Reshaping a minibinder against a Thermogladius exosome protein

The target is an exosome protein from Thermogladius: MERGRKEEVKLGVKEVEVSTHCHATEDCSRVLVALHNVIPAELRDRVRVEEEDLEGFYGNRIKVMKIRVGEKGVLENILRNLGKTDRSLLNASLDLRFDGRTGRFFIRLDKQSLFQGKFVLNDADDVVKVVVHFKGLKNVNELRSLLDSIPGE

The starting binder is: GLSEEDRFRLYEFFDYWYDYYESRGASLDEFARDFAPTLERLAASGFFSEEEAEEAFEAWLARRRRR

Computed backbone of the complex, before any changes:
């Protein structure tokens, strides 16, 4: 009996964008800590924070802070640090978080928890937003397989 | 049964995705139908039993239907 060759999906992370807002009422040095905590320690000295000043809906000042990294280690760090409940919620909703047309996958993390070094899924407006851009990934089943290969906490 | 913390997390999860569907014109009944595959995957995760996931969702639905 001939064993079929397992089709290998060639998945690569083209870029991970991690972004958040620092509102006028916040201490941006603490918000920056939250942003950096998404990044594995071994990568932190090799990333640059991009900042942009915006005007909010009511004329208030908002600082947008972004890190762009061409490393899958950021995604791996998130998945290793999510609790079991949050990992289950994420895995169940991949089809709602993945845009197959662009190859982009979205995770939203609680900003206050991240400041304390804790990874908590938080689907809300004031979060740290993570956008993973894959190359060669076309569907949710491929994404699920990739994520299943990364063990949780 | 579900811990209080896990039930709260499930209710937040259901609230978020219902608001997403509603913003795109879905009724609560349409959401419940279209969300069934997501609920099935949650039940299959092994972290929640099928009974736990279904029970939480039905309780959440009942609250939403009361307005």
């Amino acid at each position: 009996m001939e064993r079929g060759r397992k089709e290998e999906v060639k998945l690569g992370v083209k870029e991970v964008e991690v972004s958040t807002h620092c509102h006028a009422t916040e201490d941006c040095s603490r918000v920056l800590v939250a942003l950096h905590n998404v990044i594995p320690a071994e990568l932190r000295d090799r990333v640059r924070v991009e900042e942009e000043d915006l005007e909010g809906f009511y004329g208030n000042r908002i600082k947008v802070m972004k890190i762009r990294v061409g490393e899958k280690g950021v995604l791996e760090n998130i998945l290793r640090n999510l609790g079991k409940t949050d990992r289950s919620l994420l895995n169940a909703s991949l089809d709602l978080r993945f845009d197959g047309r662009t190859g982009r996958f979205f995770i939203r993390l609680d900003k206050q928890s991240l400041f304390q070094g804790k990874f908590v899924l938080n689907d809300a407006d004031d979060v740290v937003k993570v956008v993973v851009h894959f190359k060669g990934l076309k569907n949710v089943n491929e994404l699920r397989s990739l994520l299943d290969s990364i063990p949780g906490e | 049964g579900l811990s209080e913390e896990d039930r709260f997390r499930l209710y937040e999860f259901f609230d978020y995705w219902y608001d997403y569907y509603e913003s795109r014109g879905a009724s609560l009944d349409e959401f419940a139908r279209d969300f069934a595959p997501t609920l099935e995957r949650l039940a299959a995760s092994g972290f929640f039993s099928e009974e736990e996931a279904e029970e939480a969702f039905e309780a959440w639905l009942a609250r939403r239907r009361r307005r």

All structures and changes in binding described here are predictions rather than measurements.

1. Ser45→Glu/Phe47→Leu ranks better than the starting binder. On binder helix 2, Ser45 only grazes target Ser88, whereas the longer glutamate rests against it and hydrogen-bonds to target Asn91. In the binder's loop, leucine keeps the contacts with target Lys84 and Thr85 and adds Ser88. Either swap may help, and both carry forward as the incumbent, the best design so far.

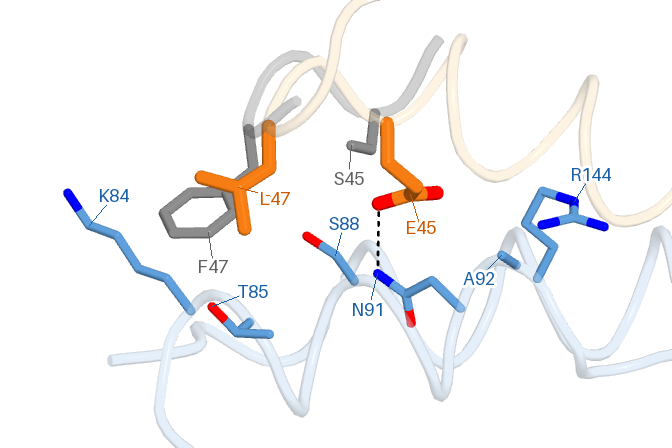
Ser45→Glu/Phe47→Leu near target Lys84, Ser88 and Asn91, with old side chains gray, new ones orange and target residues blue. Throughout, dashed lines are the polar contacts of just the one model drawn; some don't hold up in repeat predictions, and the text doesn't count them.

2. Phe13→Leu/Leu42→Ile/Glu45→Arg comes out far behind in the prediction. No reliable pose emerges, so only the old contacts offer clues. Helix 1 loses an aromatic ring lying on target Leu89 and Ser93, while helix 2 loses the glutamate that bonds to target Asn91.

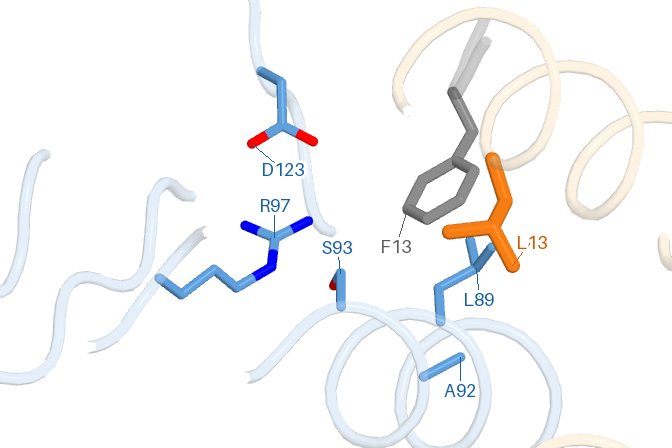
Phe13→Leu beside target Leu89 and Ser93.

3. Phe35→Gly/Glu45→Arg/Leu47→Tyr is predicted to destabilize the complex greatly. Glycine cannot cover target Leu96 as phenylalanine does, and the binder shifts. Arg45 pairs with target Asp148 but approaches the like-charged Arg87, while Tyr47 retains only target Lys84. Lost packing and repulsion may both contribute.

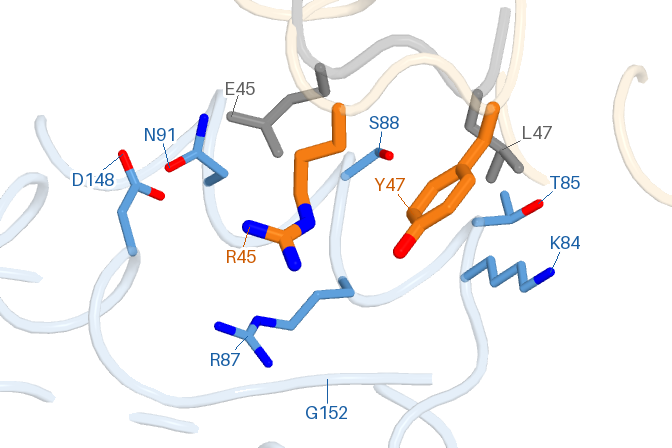
Glu45→Arg/Leu47→Tyr near target Lys84, Arg87 and Asp148, with the old binder laid onto the new pose.

4. Tyr16→Gln/Arg41→Gln comes out far ahead in the prediction and becomes the incumbent. On helix 1, Gln16 trades tyrosine's hydrogen bond to target Arg108 for bonds to Asn122 and the Asp123 backbone, and binder Trp17 also gains a bond to Asp123. An amide, both donor and acceptor, suits this polar target loop. On helix 2, Gln41 stays against target Ala92 while removing a positive charge beside target Arg144. The two swaps' contributions cannot be separated.

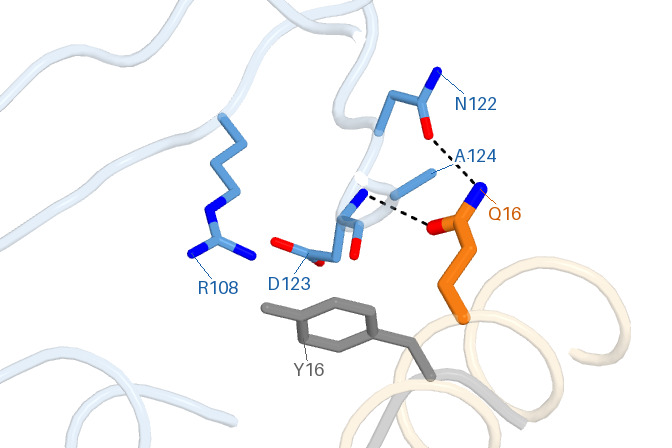
Tyr16→Gln beside target Arg108, Asn122 and Asp123.

5. Gln16→Asn/Trp17→Glu/Thr38→Met ranks far worse, and its placement is uncertain. In the incumbent, Trp17 spans target Leu96, Arg97, Phe106 and Asp123. Glutamate would remove that broad surface and put an acid near Asp123, while the shorter Asn16 may miss glutamine's partners.

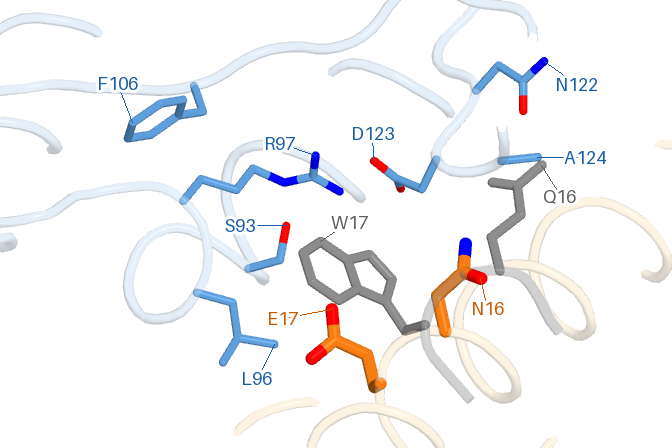
Gln16→Asn/Trp17→Glu near target Leu96, Phe106, Asn122 and Asp123.

6. With Arg9→Gln/Glu45→Ala/Leu47→Arg, the predicted complex is greatly destabilized. No dependable structure results, but two of the incumbent's salt bridges become impossible: Arg9, on helix 1, to target Asp86, and Glu45 to target Arg144. Their loss is a plausible cause.

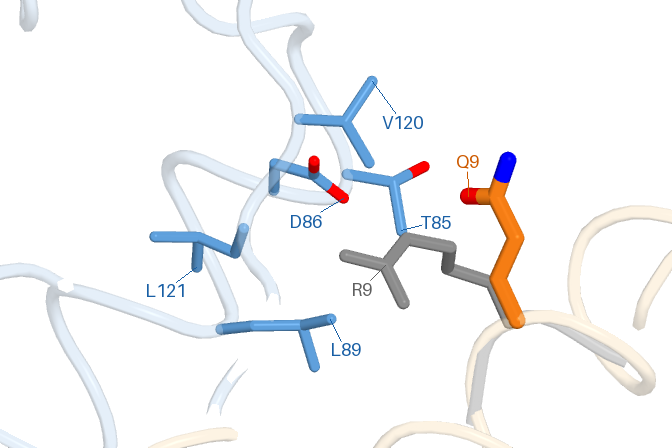
Arg9→Gln near target Asp86 and Leu121, overlaid on the earlier pose.

7. Arg9→Asn/Leu10→Gly/Leu47→Asp falls far behind in the prediction, without a settled pose. Asparagine lacks the charge and reach with which Arg9 engages target Asp86 and the Leu121 backbone. Binder Leu10 hardly meets the target, but glycine there could loosen helix 1.

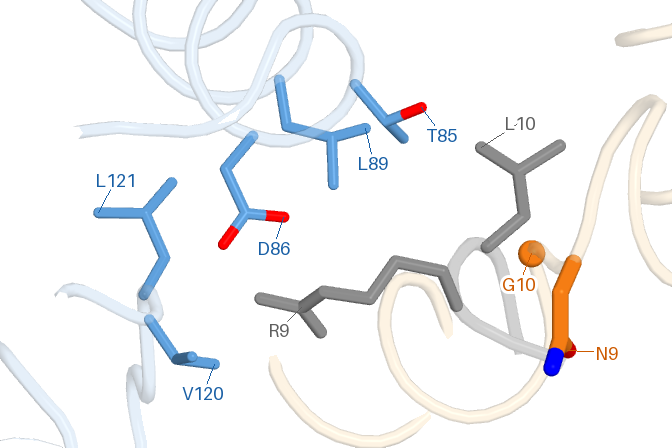
Arg9→Asn/Leu10→Gly near target Asp86 and Leu89, overlaid on the earlier pose.

8. Arg9→Trp/Phe13→Trp ranks far worse, and the binder cannot be placed reliably. Tryptophan cannot replace the salt bridge to target Asp86, and a larger ring at binder position 13 may crowd target Leu89 and Ser93.

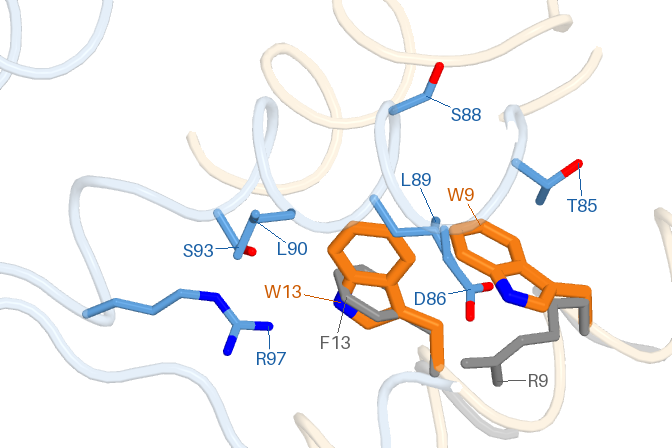
Arg9→Trp/Phe13→Trp near target Asp86, Leu89 and Ser93, overlaid on the earlier pose.

9. Thr38→Val/Leu47→Ser comes out about level in the prediction, so the incumbent stays. On helix 2, valine, shaped much like threonine, keeps target Ser93 and adds Ala92. Ser47 exchanges leucine's packing for a hydrogen bond to target Ser88. The swaps may each be neutral, or they may cancel.

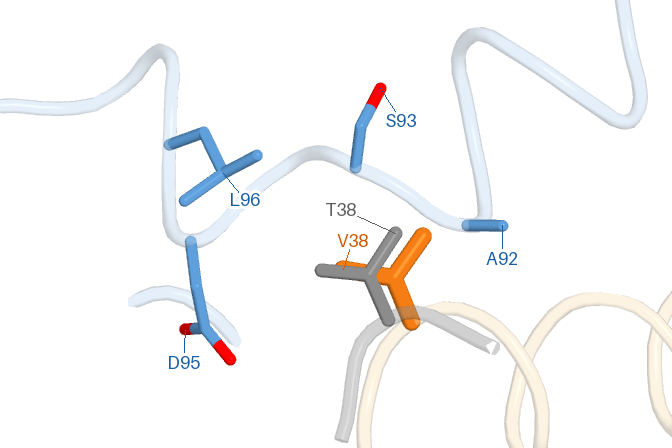
Thr38→Val beside target Ala92 and Ser93.

10. Phe13→Leu/Gln16→His/Trp17→Ile is predicted to destabilize the complex severely, leaving no trustworthy pose. Leucine and isoleucine remain hydrophobic but probably cover target Leu89 and Leu96 less well than the rings do. Isoleucine also cannot donate tryptophan's hydrogen bond to target Asp123.

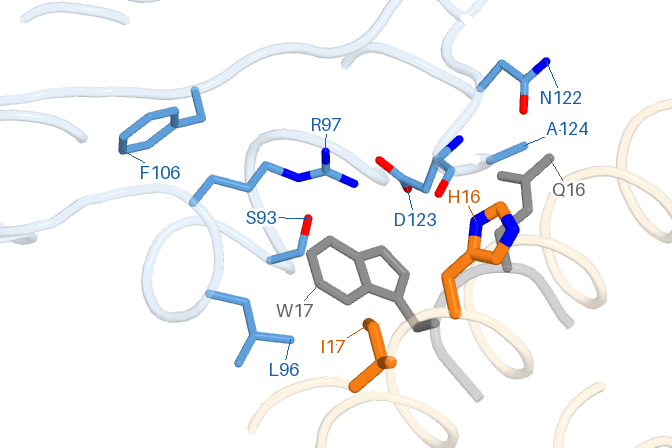
Gln16→His/Trp17→Ile near target Leu96, Asn122 and Asp123.

11. Leu42→Asn/Leu47→Val ranks far worse. Leu42, on helix 2, lies against target Ser88, Leu89 and Ala92. Asparagine keeps only Ala92 and bonds to target Asp95 and Arg144, while binder Gln41 loses its packing and Glu45 its bond to target Asn91. Val47 retains leucine's neighbors. The new hydrogen bonds apparently do not repay the losses.

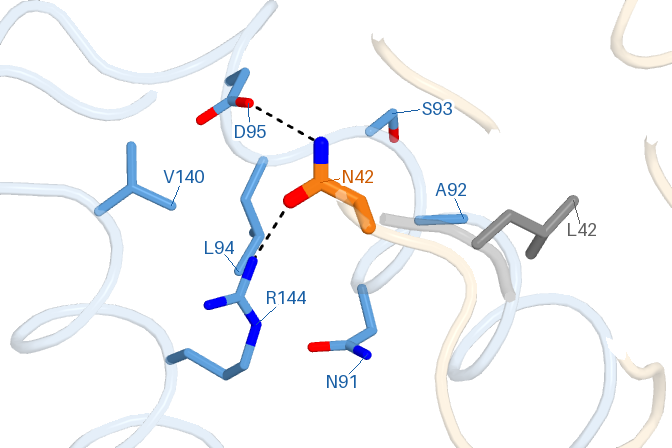
Leu42→Asn near target Ala92, Asp95 and Arg144, with the old binder laid onto the new pose.

12. Glu45→Leu/Leu47→Tyr comes out behind in the prediction. Leu45 still touches target Asn91 and Ala92 but forms neither the hydrogen bond to Asn91 nor the salt bridge to Arg144. Tyr47 picks up a bond to target Asn91 while leaving Lys84 and Thr85, seemingly a poor trade.

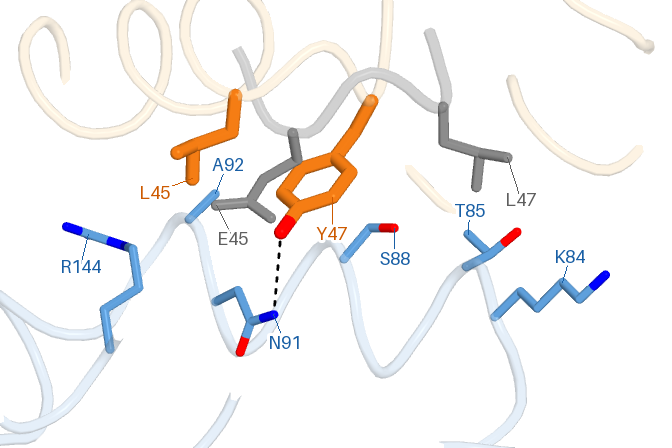
Glu45→Leu/Leu47→Tyr near target Ser88, Asn91 and Arg144.

13. For Thr38→Ile/Gln41→Asn/Leu42→Lys, the prediction is a large destabilization with no clear pose. All three swaps alter the helix 2 face that meets target Ala92 and Ser93. Lysine may be costly because it brings a charge to the nonpolar patch at target Leu89.

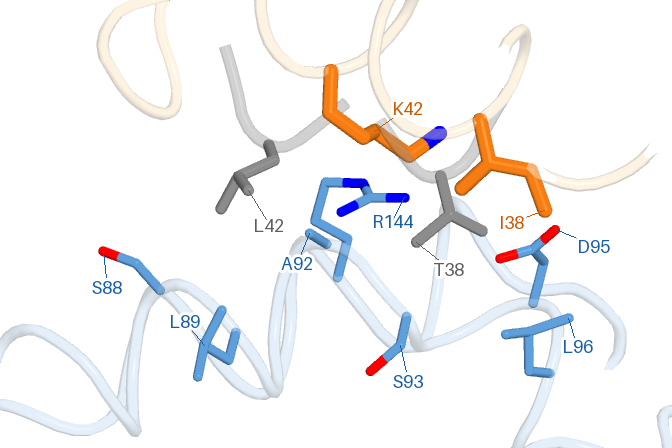
Thr38→Ile/Leu42→Lys near target Leu89, Ala92 and Ser93, overlaid on the earlier pose.

14. Gln41→Met/Leu42→Asn/Leu47→Ile ranks far worse, and its position on the target is unresolved. It shares Asn42 with variant 11, which suggests, without isolating the swap, that a polar side chain is a poor match for target Leu89 and Ala92.

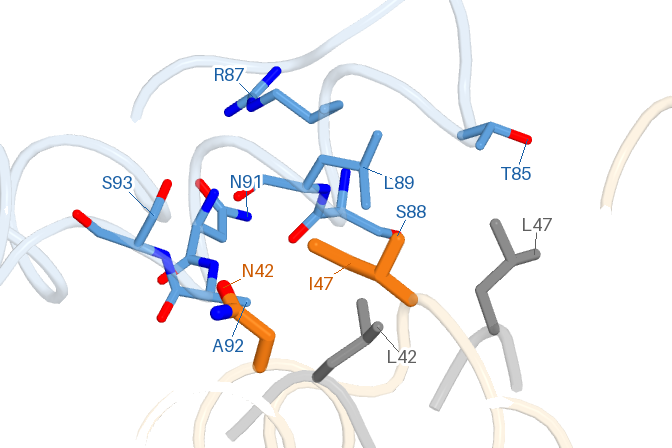
Leu42→Asn/Leu47→Ile near target Ser88, Leu89 and Ala92, overlaid on the earlier pose.

15. Tyr20→Arg/Leu42→Val/Arg64→Glu is predicted to stabilize the complex and becomes the incumbent. On helix 1, Tyr20 has no lasting partner, whereas arginine reaches target Asp123 and forms a salt bridge with Asp125, despite the positive Arg108 nearby. Val42 preserves packing against target Leu89 and Ala92, and position 64, on helix 3, makes no steady contact either way. The new bridge may outweigh the losses, which include hydrogen bonds from binder Asp6 to target Thr85 and from Glu45 to target Asn91.

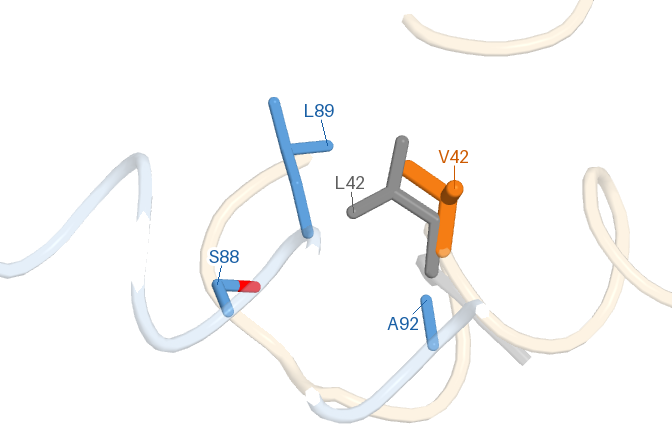
Leu42→Val beside target Ser88, Leu89 and Ala92.

16. Arg9→Ile/Tyr21→Phe/Glu45→Phe lands far behind in the prediction, with no convincing pose. Binder Tyr21 only brushes target Leu96, so the likelier cause is that hydrophobic side chains replace the charged partners of target Asp86 and Arg144.

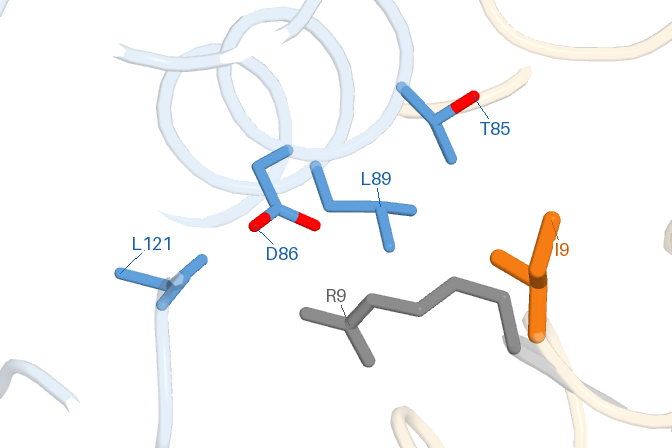
Arg9→Ile near target Asp86 and Leu121, overlaid on the earlier pose.

17. Arg9→Gln/Arg20→Asn/Leu47→Trp ranks far worse and yields no reliable structure. Neutral amides cannot sustain the salt bridges to target Asp86 and Asp125, and tryptophan may fit poorly in leucine's place beside target Thr85 and Ser88.

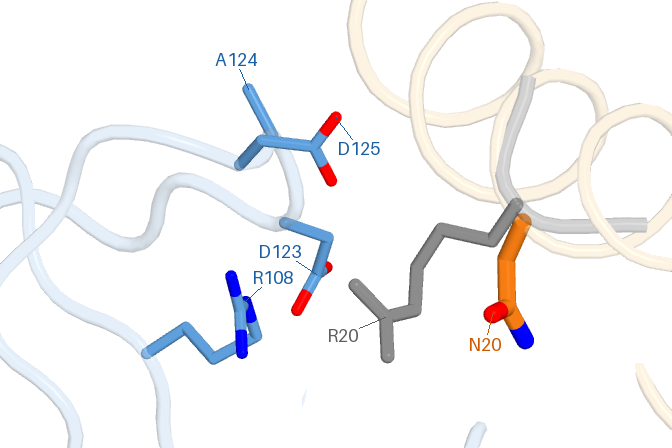
Arg20→Asn near target Arg108, Asp123 and Asp125, overlaid on the earlier pose.

18. Glu45→Ser/Leu47→Ala is predicted to destabilize the complex greatly. Both short side chains merely skim target Ser88. The bridge to target Arg144 and the packing against Lys84, Thr85, Asn91 and Ala92 disappear, probably leaving this end of the interface with too little support.

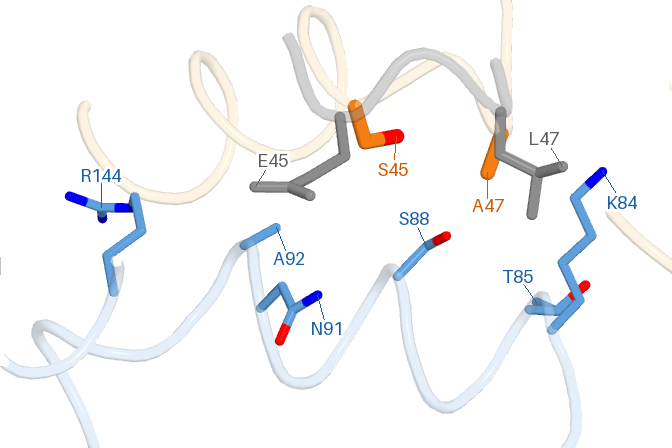
Glu45→Ser/Leu47→Ala near target Thr85, Ser88, Asn91 and Arg144.

The best design is variant 15, which also carries the swaps from variants 1 and 4 and ranks far better than the start: GLSEEDRFRLYEFFDQWYDRYESRGASLDEFARDFAPTLEQVAAEGLFSEEEAEEAFEAWLARERRR

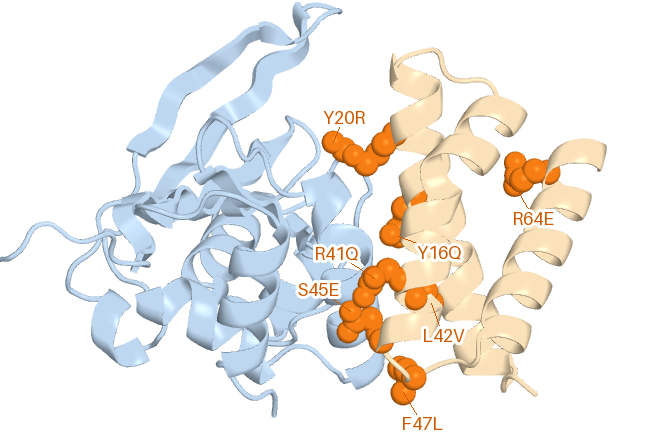
The final complex, with the target pale blue, the binder pale orange and side chains that differ from the start as orange spheres.

The predictions favor a binder with a nonpolar center and matched polar edges. In the center, they favor aromatic Phe13, Trp17 and Phe35 over target Leu89 and Leu96, with leucine or valine at binder position 42 against target Leu89 and Ala92. At the edges, they favor Arg9 facing target Asp86, Arg20 facing target Asp125, Gln16 bonding to target Asn122 and Asp123, and Glu45 with a neutral Gln41 near target Arg144. Leucine suits binder position 47, although serine is tolerated alongside Val38.

They disfavor removing the salt bridges, stripping the central rings, making position 42 polar or charged, and shrinking positions 45 and 47 together. Because every variant combines swaps, each single-position preference remains an inference.